# Shaping a nanobody against a rattlesnake phospholipase A2

Oily side chains gain from being buried, while polar groups pay a price unless they find hydrogen-bond partners. A binder must reconcile the two at this site on acidic phospholipase A2 Cvv-E6a from Crotalus viridis viridis, where leucines and aromatic rings lie beside charged residues and a glycine-rich loop. All structures and changes in binding described here are predictions, not measurements.

Target sequence: SLVQFETLIMKIAGRSGLLWYSAYGCYCGWGGHGLPQDATDRCCFVHDCCYGKATDCNPKTVSYTYSEENGEIVCGGDNPCGTQICECDKAAAICFRDNIPSYSNKYWLFLPKNCRGDPEPC

Starting nanobody: QVQLQESGGGLVQAGGSLRLSCTTSGFTLSDLTLSWFRQAPGEEREFVGAIVPLVDTTYYADSVKGRFTISRDNAKNTFYLQMNSLKTEDTAVYYCAAFESFIGSTPKGRPRAYWGQGTQVTVSS

Predicted starting complex, target first:
Amino acid sequence: SLVQFETLIMKIAGRSGLLWYSAYGCYCGWGGHGLPQDATDRCCFVHDCCYGKATDCNPKTVSYTYSEENGEIVCGGDNPCGTQICECDKAAAICFRDNIPSYSNKYWLFLPKNCRGDPEPC
Amino acid sequence: QVQLQESGGGLVQAGGSLRLSCTTSGFTLSDLTLSWFRQAPGEEREFVGAIVPLVDTTYYADSVKGRFTISRDNAKNTFYLQMNSLKTEDTAVYYCAAFESFIGSTPKGRPRAYWGQGTQVTVSS
Repeated sequence: SLVQFETLIMKIAGRSGLLWYSAYGCYCGWGGHGLPQDATDRCCFVHDCCYGKATDCNPKTVSYTYSEENGEIVCGGDNPCGTQICECDKAAAICFRDNIPSYSNKYWLFLPKNCRGDPEPC
Repeated sequence: QVQLQESGGGLVQAGGSLRLSCTTSGFTLSDLTLSWFRQAPGEEREFVGAIVPLVDTTYYADSVKGRFTISRDNAKNTFYLQMNSLKTEDTAVYYCAAFESFIGSTPKGRPRAYWGQGTQVTVSS
């Protein structure tokens, strides 16, 4: 679920996803078009593609199961679609963390009209 | 279309206080992230603070912690920035924004994101 994704971003990247990654670039938060603007925006593009593969549940509302083992988030439970969404969220949170050094406020609250070009295929 | 309206800006002496308001008549604010940011001439925009209702948390920039407070009145579709102990460094155009808080969603519909036009705050010594 969206609340769980926020939790994973807080745990893995150390910052609020709902604040910093819900209106960033062309793909973070809002439905996207155009070319991803930077590495962080590409994290969101990949995450959007990952959600698109999960057709059996609503990624924003499905509750998934995970555990914390040796500082790592481990997805798993009785709901296969939920586990799929958990893996998408984990990968995105790791991607956000790894790209914090290049995160730029010029892309925070980025106007959708500045997103140009043909969408990349997933 | 801009559907947020800031008010309450003006000139104030250092050490003083000012309250900014951000209101709308066209939509409900209760489930949106409500944010204040500011920009001085020739500078990048600077985050000031935000309410994130989905996780019931309020965030502030380190530069304003302890001096600024964000609050809201859902009945009036309004949220506020109370600025105390103002410094000349706080001089800027202050903007409010309201946006749907979700991360990495699939392409769906139009996102709900709204912006104000800005209000000038000038802090004199």

Numbering runs sequentially along each chain rather than following an antibody scheme, and every substitution is in the binder.

## Y59P/F99W/F102Y

Tyr59 in CDR2 rests against target Ser16 and Leu19. In CDR3, Phe99 meets target Ser22, Ala23, Trp30 and Leu109, while Phe102 only grazes the surface.

Predicted binding is much weaker than for the starting design. No reliable binding arrangement emerges, so contacts cannot explain the loss.

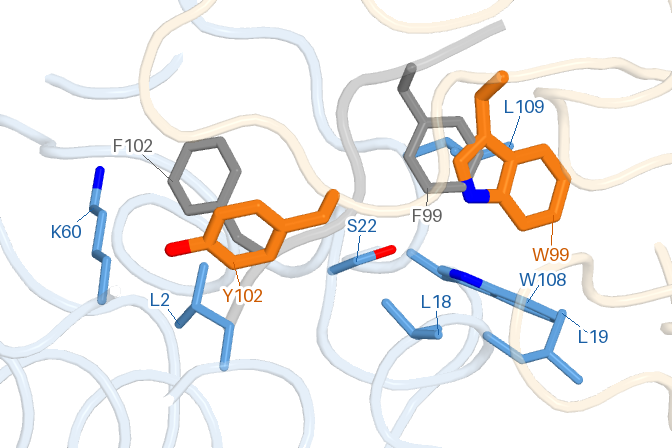
F99W and F102Y near target Leu18, Ser22 and Leu109, with old side chains gray, new ones orange and target residues blue. These views use one predicted model apiece and draw its polar contacts as dashes; the text goes by what most predictions agree on, which may be fewer bonds.

## S101R/F102L/S105D

Alongside the loosely engaged Phe102, this variant replaces CDR3 Ser101, which touches target Leu18, and Ser105, whose backbone hydrogen-bonds to target Asp48.

It comes out far behind in the prediction and cannot be placed with confidence. Repulsion between the new aspartate and target Asp48 is one possible cause.

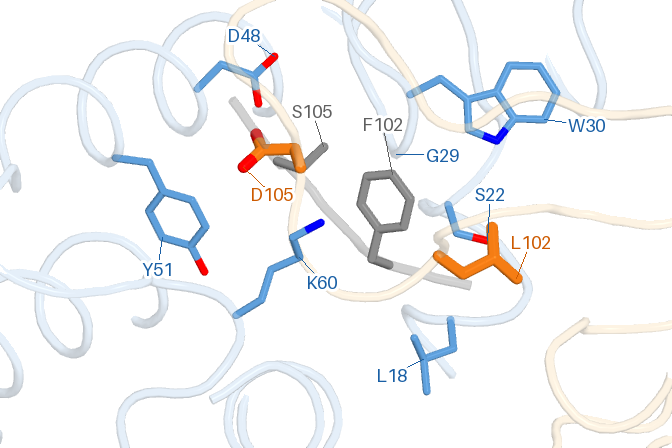
F102L and S105D, laid onto the earlier pose, near target Ser22, Asp48 and Lys60.

## T33V/F102N/K108P

Thr33 in CDR1 brushes target Leu18. In CDR3, Phe102 skims the region around target Ser22, and Lys108 just reaches target Gly31.

Predicted binding is stronger, and all three substitutions are carried forward. Asn102 hydrogen-bonds to target Lys60 and, through its backbone, to Ser22, while binder Phe99 gains target Trp108. Val33 stays peripheral and Pro108 makes no lasting contact. A polar residue finding partners at 102 is the likeliest explanation, though its effect is not isolated.

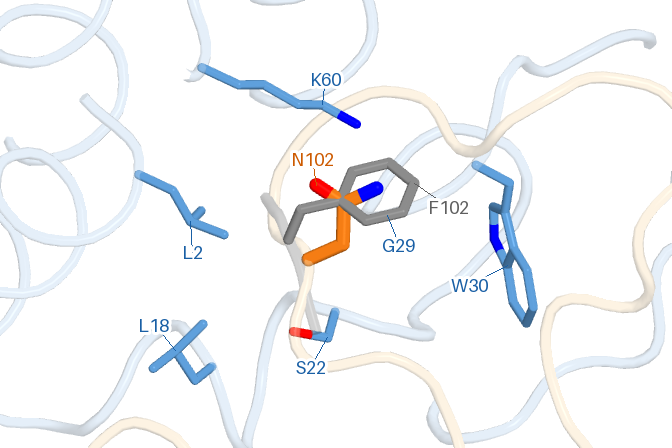
F102N beside target Ser22, Gly29 and Lys60.

## Y59F/A113K

Binder Tyr59 lies against target Ser16 and Leu19, and Ala113 in CDR3 against target Trp30.

The pair is predicted to be harmful relative to the best design so far. Phe59 keeps the same neighbors, whereas Lys113 reaches target Leu109 and bonds to the backbone of Phe110. Binder Val55 loses target Leu18. The longer, charged lysine may disturb the fit, or the missing tyrosine hydroxyl may matter.

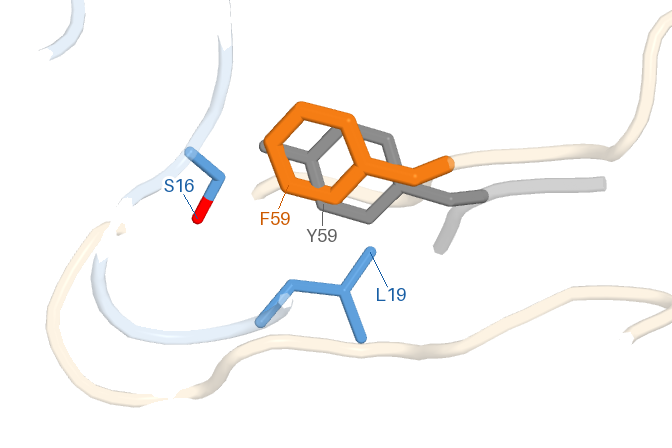
Y59F next to target Ser16 and Leu19.

## G104S/S105T

In the best design so far, both CDR3 residues hydrogen-bond through their backbones: Gly104 to the backbone of target Trp30, and Ser105 to target Lys60.

Predicted binding is essentially unchanged, and the pair is not kept. Ser104 meets target Tyr51, while Thr105 contacts target Tyr27 and Trp30 and bonds to Asp48. The new interactions seem merely to replace the old.

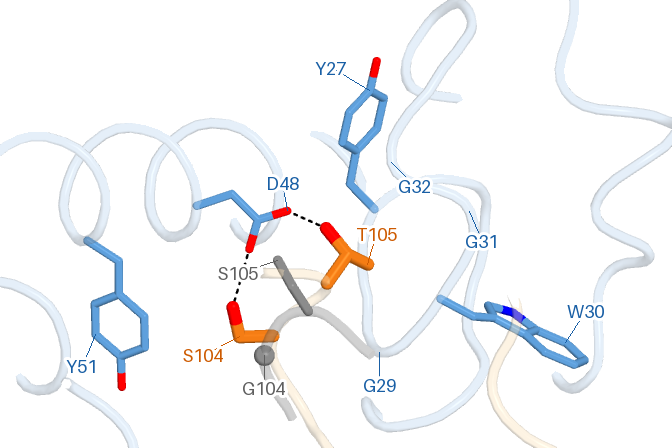
G104S and S105T among target Tyr27, Trp30, Asp48 and Tyr51.

## G104Y/T106L

Gly104 bonds to the backbone of target Trp30, and Thr106, also in CDR3, leans on the same tryptophan.

This variant falls behind in the prediction. Tyr104 reaches target Leu2, Phe5, His47, Tyr51 and Lys60, but Leu106 makes only glancing contact. Both links to Trp30 disappear, as does the bond from binder Asn102 to target Lys60. The added bulk may displace more useful interactions than it supplies.

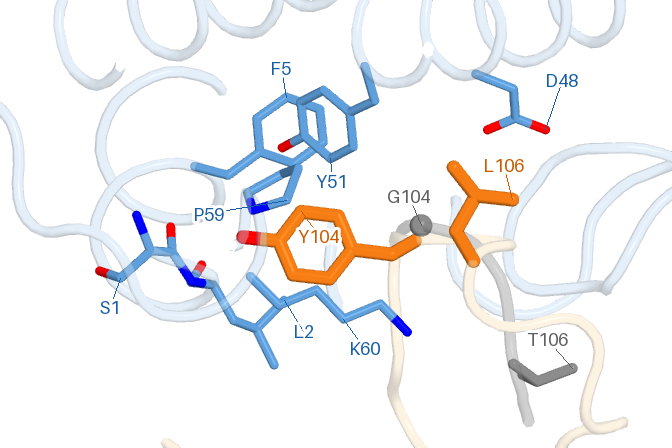
G104Y and T106L with target Leu2, Phe5, Tyr51 and Lys60.

## F99S/S105W

Binder Phe99 spans target Ser22, Ala23, Trp108 and Leu109, while the backbone of binder Ser105 bonds to target Lys60.

The result is weaker predicted binding. Ser99 hydrogen-bonds to target Ser22 but gives up the ring's packing, and binder Asn102 loses its own bond to that serine. Trp105 settles against target Tyr51. A small hydroxyl probably cannot replace a ring on this largely nonpolar patch, although Trp105 may share the blame.

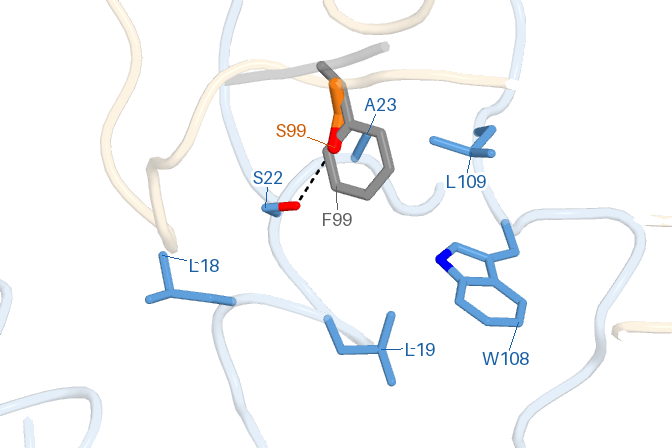
F99S facing target Ser22, Ala23, Trp108 and Leu109.

## G104A/T106S

Binder Gly104 and Thr106 both engage target Trp30, by a backbone hydrogen bond and by packing, respectively.

The substitutions are predicted to be harmless, but are not adopted. Ala104 touches target Tyr51, and Ser106 sits lightly against the glycine-rich loop. As with serine, a small side chain at 104 appears tolerable.

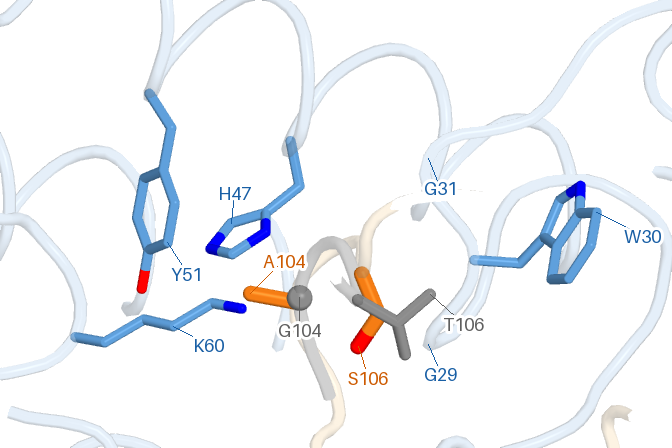
G104A and T106S near target Gly29, Trp30 and Tyr51.

## F99V/E100N

Binder Phe99 bridges the target patches around Ala23 and Leu109, while its CDR3 neighbor Glu100 only brushes target Ser22.

Predicted binding weakens. Val99 retains just target Leu109, Asn100 picks up target Trp30, and binder Asn102 again loses its bond to target Ser22. Together with the serine variant, this suggests that position 99 needs reach as well as hydrophobicity.

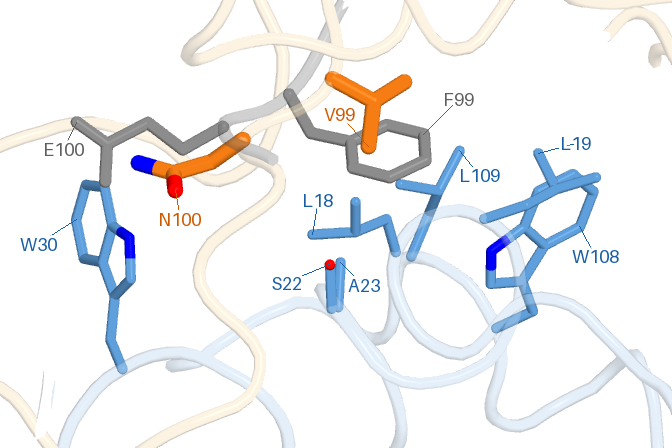
F99V and E100N with target Ser22, Trp30 and Leu109.

## V55I/T57R

In CDR2, Val55 touches target Leu18, and Thr57 has no consistent partner on the target.

The variant comes out ahead in the prediction and becomes the best design so far. Ile55 keeps target Leu18 and extends to Glu6, so its extra carbon may improve packing. Arg57 makes no persistent contact, although its positive charge could suit an acidic target from a distance. Either substitution could be responsible.

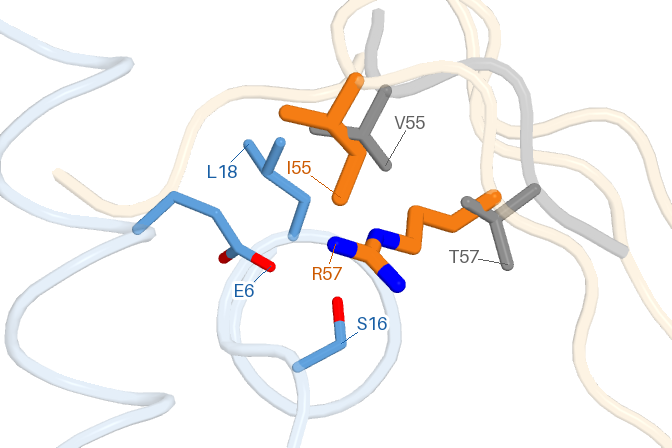
V55I and T57R near target Glu6, Ser16 and Leu18.

## I55F/I103T

Binder Ile55 contacts target Glu6 and Leu18. Ile103 in CDR3 nestles among target Leu2, Phe5, Ile9, Gly17, Leu18, Tyr21 and Phe96, with a backbone bond to Gly29.

Predicted binding is far weaker. The nanobody shifts, Phe55 finds no stable partner, and Thr103 only skims target Leu2. A smaller, polar side chain probably leaves the hydrophobic pocket unfilled, though the ring at 55 may also contribute.

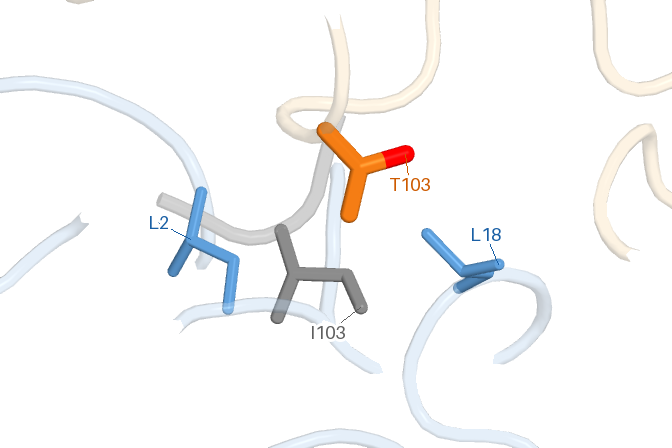
I103T near target Leu2 and Leu18, with the old binder laid onto the new pose.

## L32Y/T106S

Leu32 in CDR1 has no regular contact with the target, and binder Thr106 now lightly touches target Trp30 and Gly31.

This pair is predicted to be helpful, and both substitutions are kept. Ser106 hydrogen-bonds to the backbone of target Gly29, although binder Ile103 loses target Ile9. The bond may help, but T106S brought no gain alongside G104A. The changed context may matter, or Tyr32, which stays off the target, may act indirectly.

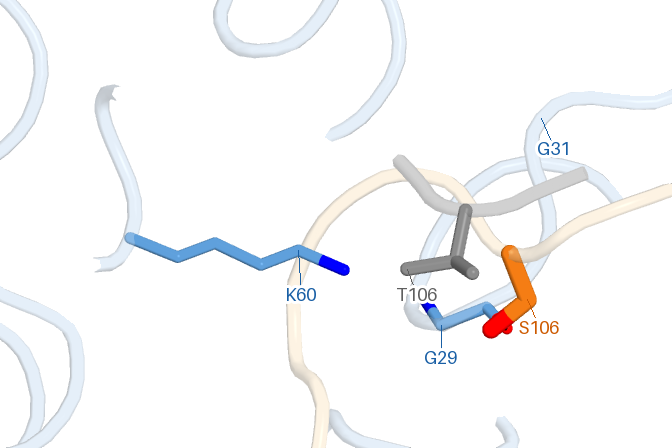
T106S beside target Gly29, Gly31 and Lys60.

## E100T/R112E

Binder Glu100 grazes target Ser22. Arg112 in CDR3 now lies along target Ala23, Trp30, Leu109 and Pro112, hydrogen-bonding to the backbones of Gly25, Cys28 and Phe110.

The prediction puts this variant behind. Glu112 keeps only target Pro112, and Thr100 remains marginal. Arginine can donate hydrogen bonds to backbone carbonyls and glutamate cannot, which plausibly explains the decline.

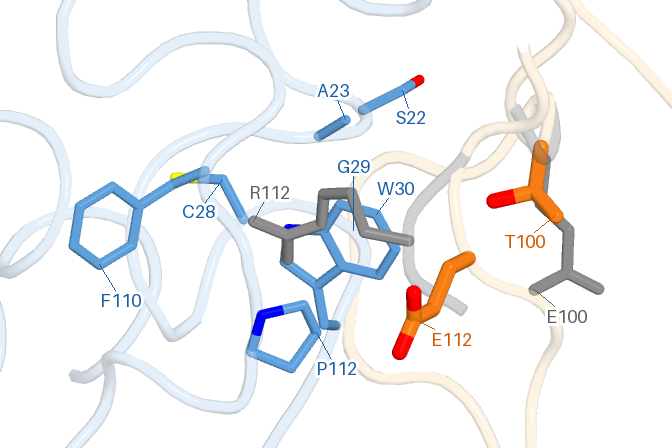
R112E and E100T among target Ser22, Cys28, Trp30, Phe110 and Pro112.

## L54Y/E100S

Leu54 in CDR2 fits against target Leu2, Val3 and Leu18, while binder Glu100 sits at the edge of target Ser22.

Together, the substitutions are predicted to be very harmful. Tyr54 holds its neighbors only loosely. The Ser100 backbone bonds to target Ser22, but binder Phe99 and Asn102 lose their hold on that residue. Tyrosine may fit the aliphatic patch poorly, and rearrangement of CDR3 may add to the cost.

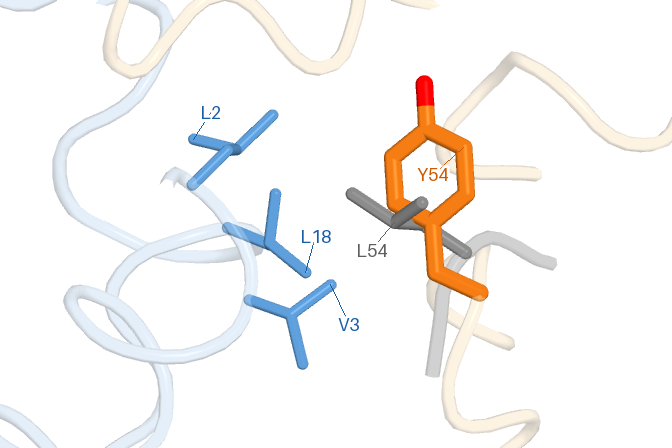
L54Y against target Leu2, Val3 and Leu18.

## R57T/N102F

These substitutions restore starting residues. Binder Arg57 has no fixed partner, whereas Asn102 bonds to target Ser22 and Lys60.

Predicted binding is much weaker. Phe102 forms neither bond, and binder Ile103 loses target Gly17, Leu18 and Tyr21. This supports the idea that Asn102 helps seat its neighbor, though the loss of Arg57 cannot be separated from it.

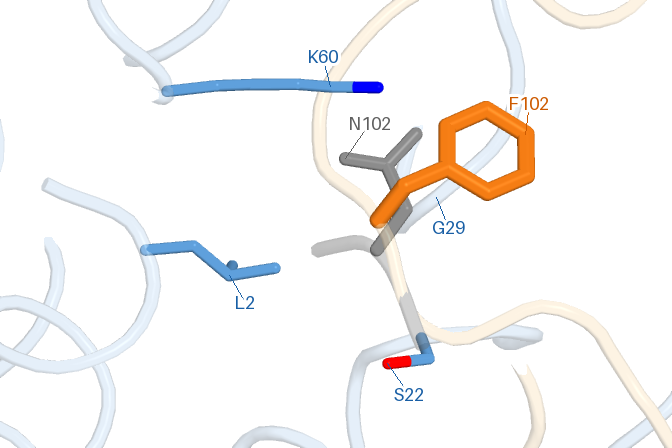
N102F near target Leu2, Ser22, Gly29 and Lys60.

## T33V/F102N/K108P with V55I/T57R and L32Y/T106S

The best design overall combines these substitutions. Its interface is modelled with confidence, and its predicted binding is much stronger than that of the starting nanobody.

Final sequence: QVQLQESGGGLVQAGGSLRLSCTTSGFTLSDYVLSWFRQAPGEEREFVGAIVPLIDRTYYADSVKGRFTISRDNAKNTFYLQMNSLKTEDTAVYYCAAFESNIGSSPPGRPRAYWGQGTQVTVSS

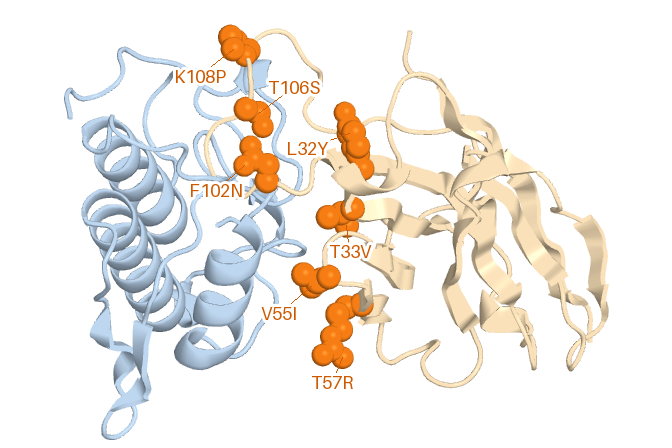
The final complex, with the target pale blue, the binder pale orange and side chains that differ from the start as orange spheres.

## What this target wants from a binder

Since substitutions came in groups, individual preferences are inferences. In CDR3, the predictions favor hydrophobic Ile103 in the pocket lined by target Leu2, Phe5 and Phe96, and aromatic Phe99 reaching from target Ala23 to Leu109. In CDR2, they favor aliphatic Leu54 and Ile55 around target Leu18. Framework Phe37, Phe47 and Trp115 add cover around target Trp108 and Leu109.

The favored polar residues have specific partners: Asn102 for target Ser22 and Lys60, Arg112 for the target backbone, and small residues at 104 to 106 for the glycine-rich loop and target Asp48. The predictions argue against shrinking 99, making 103 polar, reversing the charge at 112, or placing aromatic rings at 54, 55, 102, 104 or 105.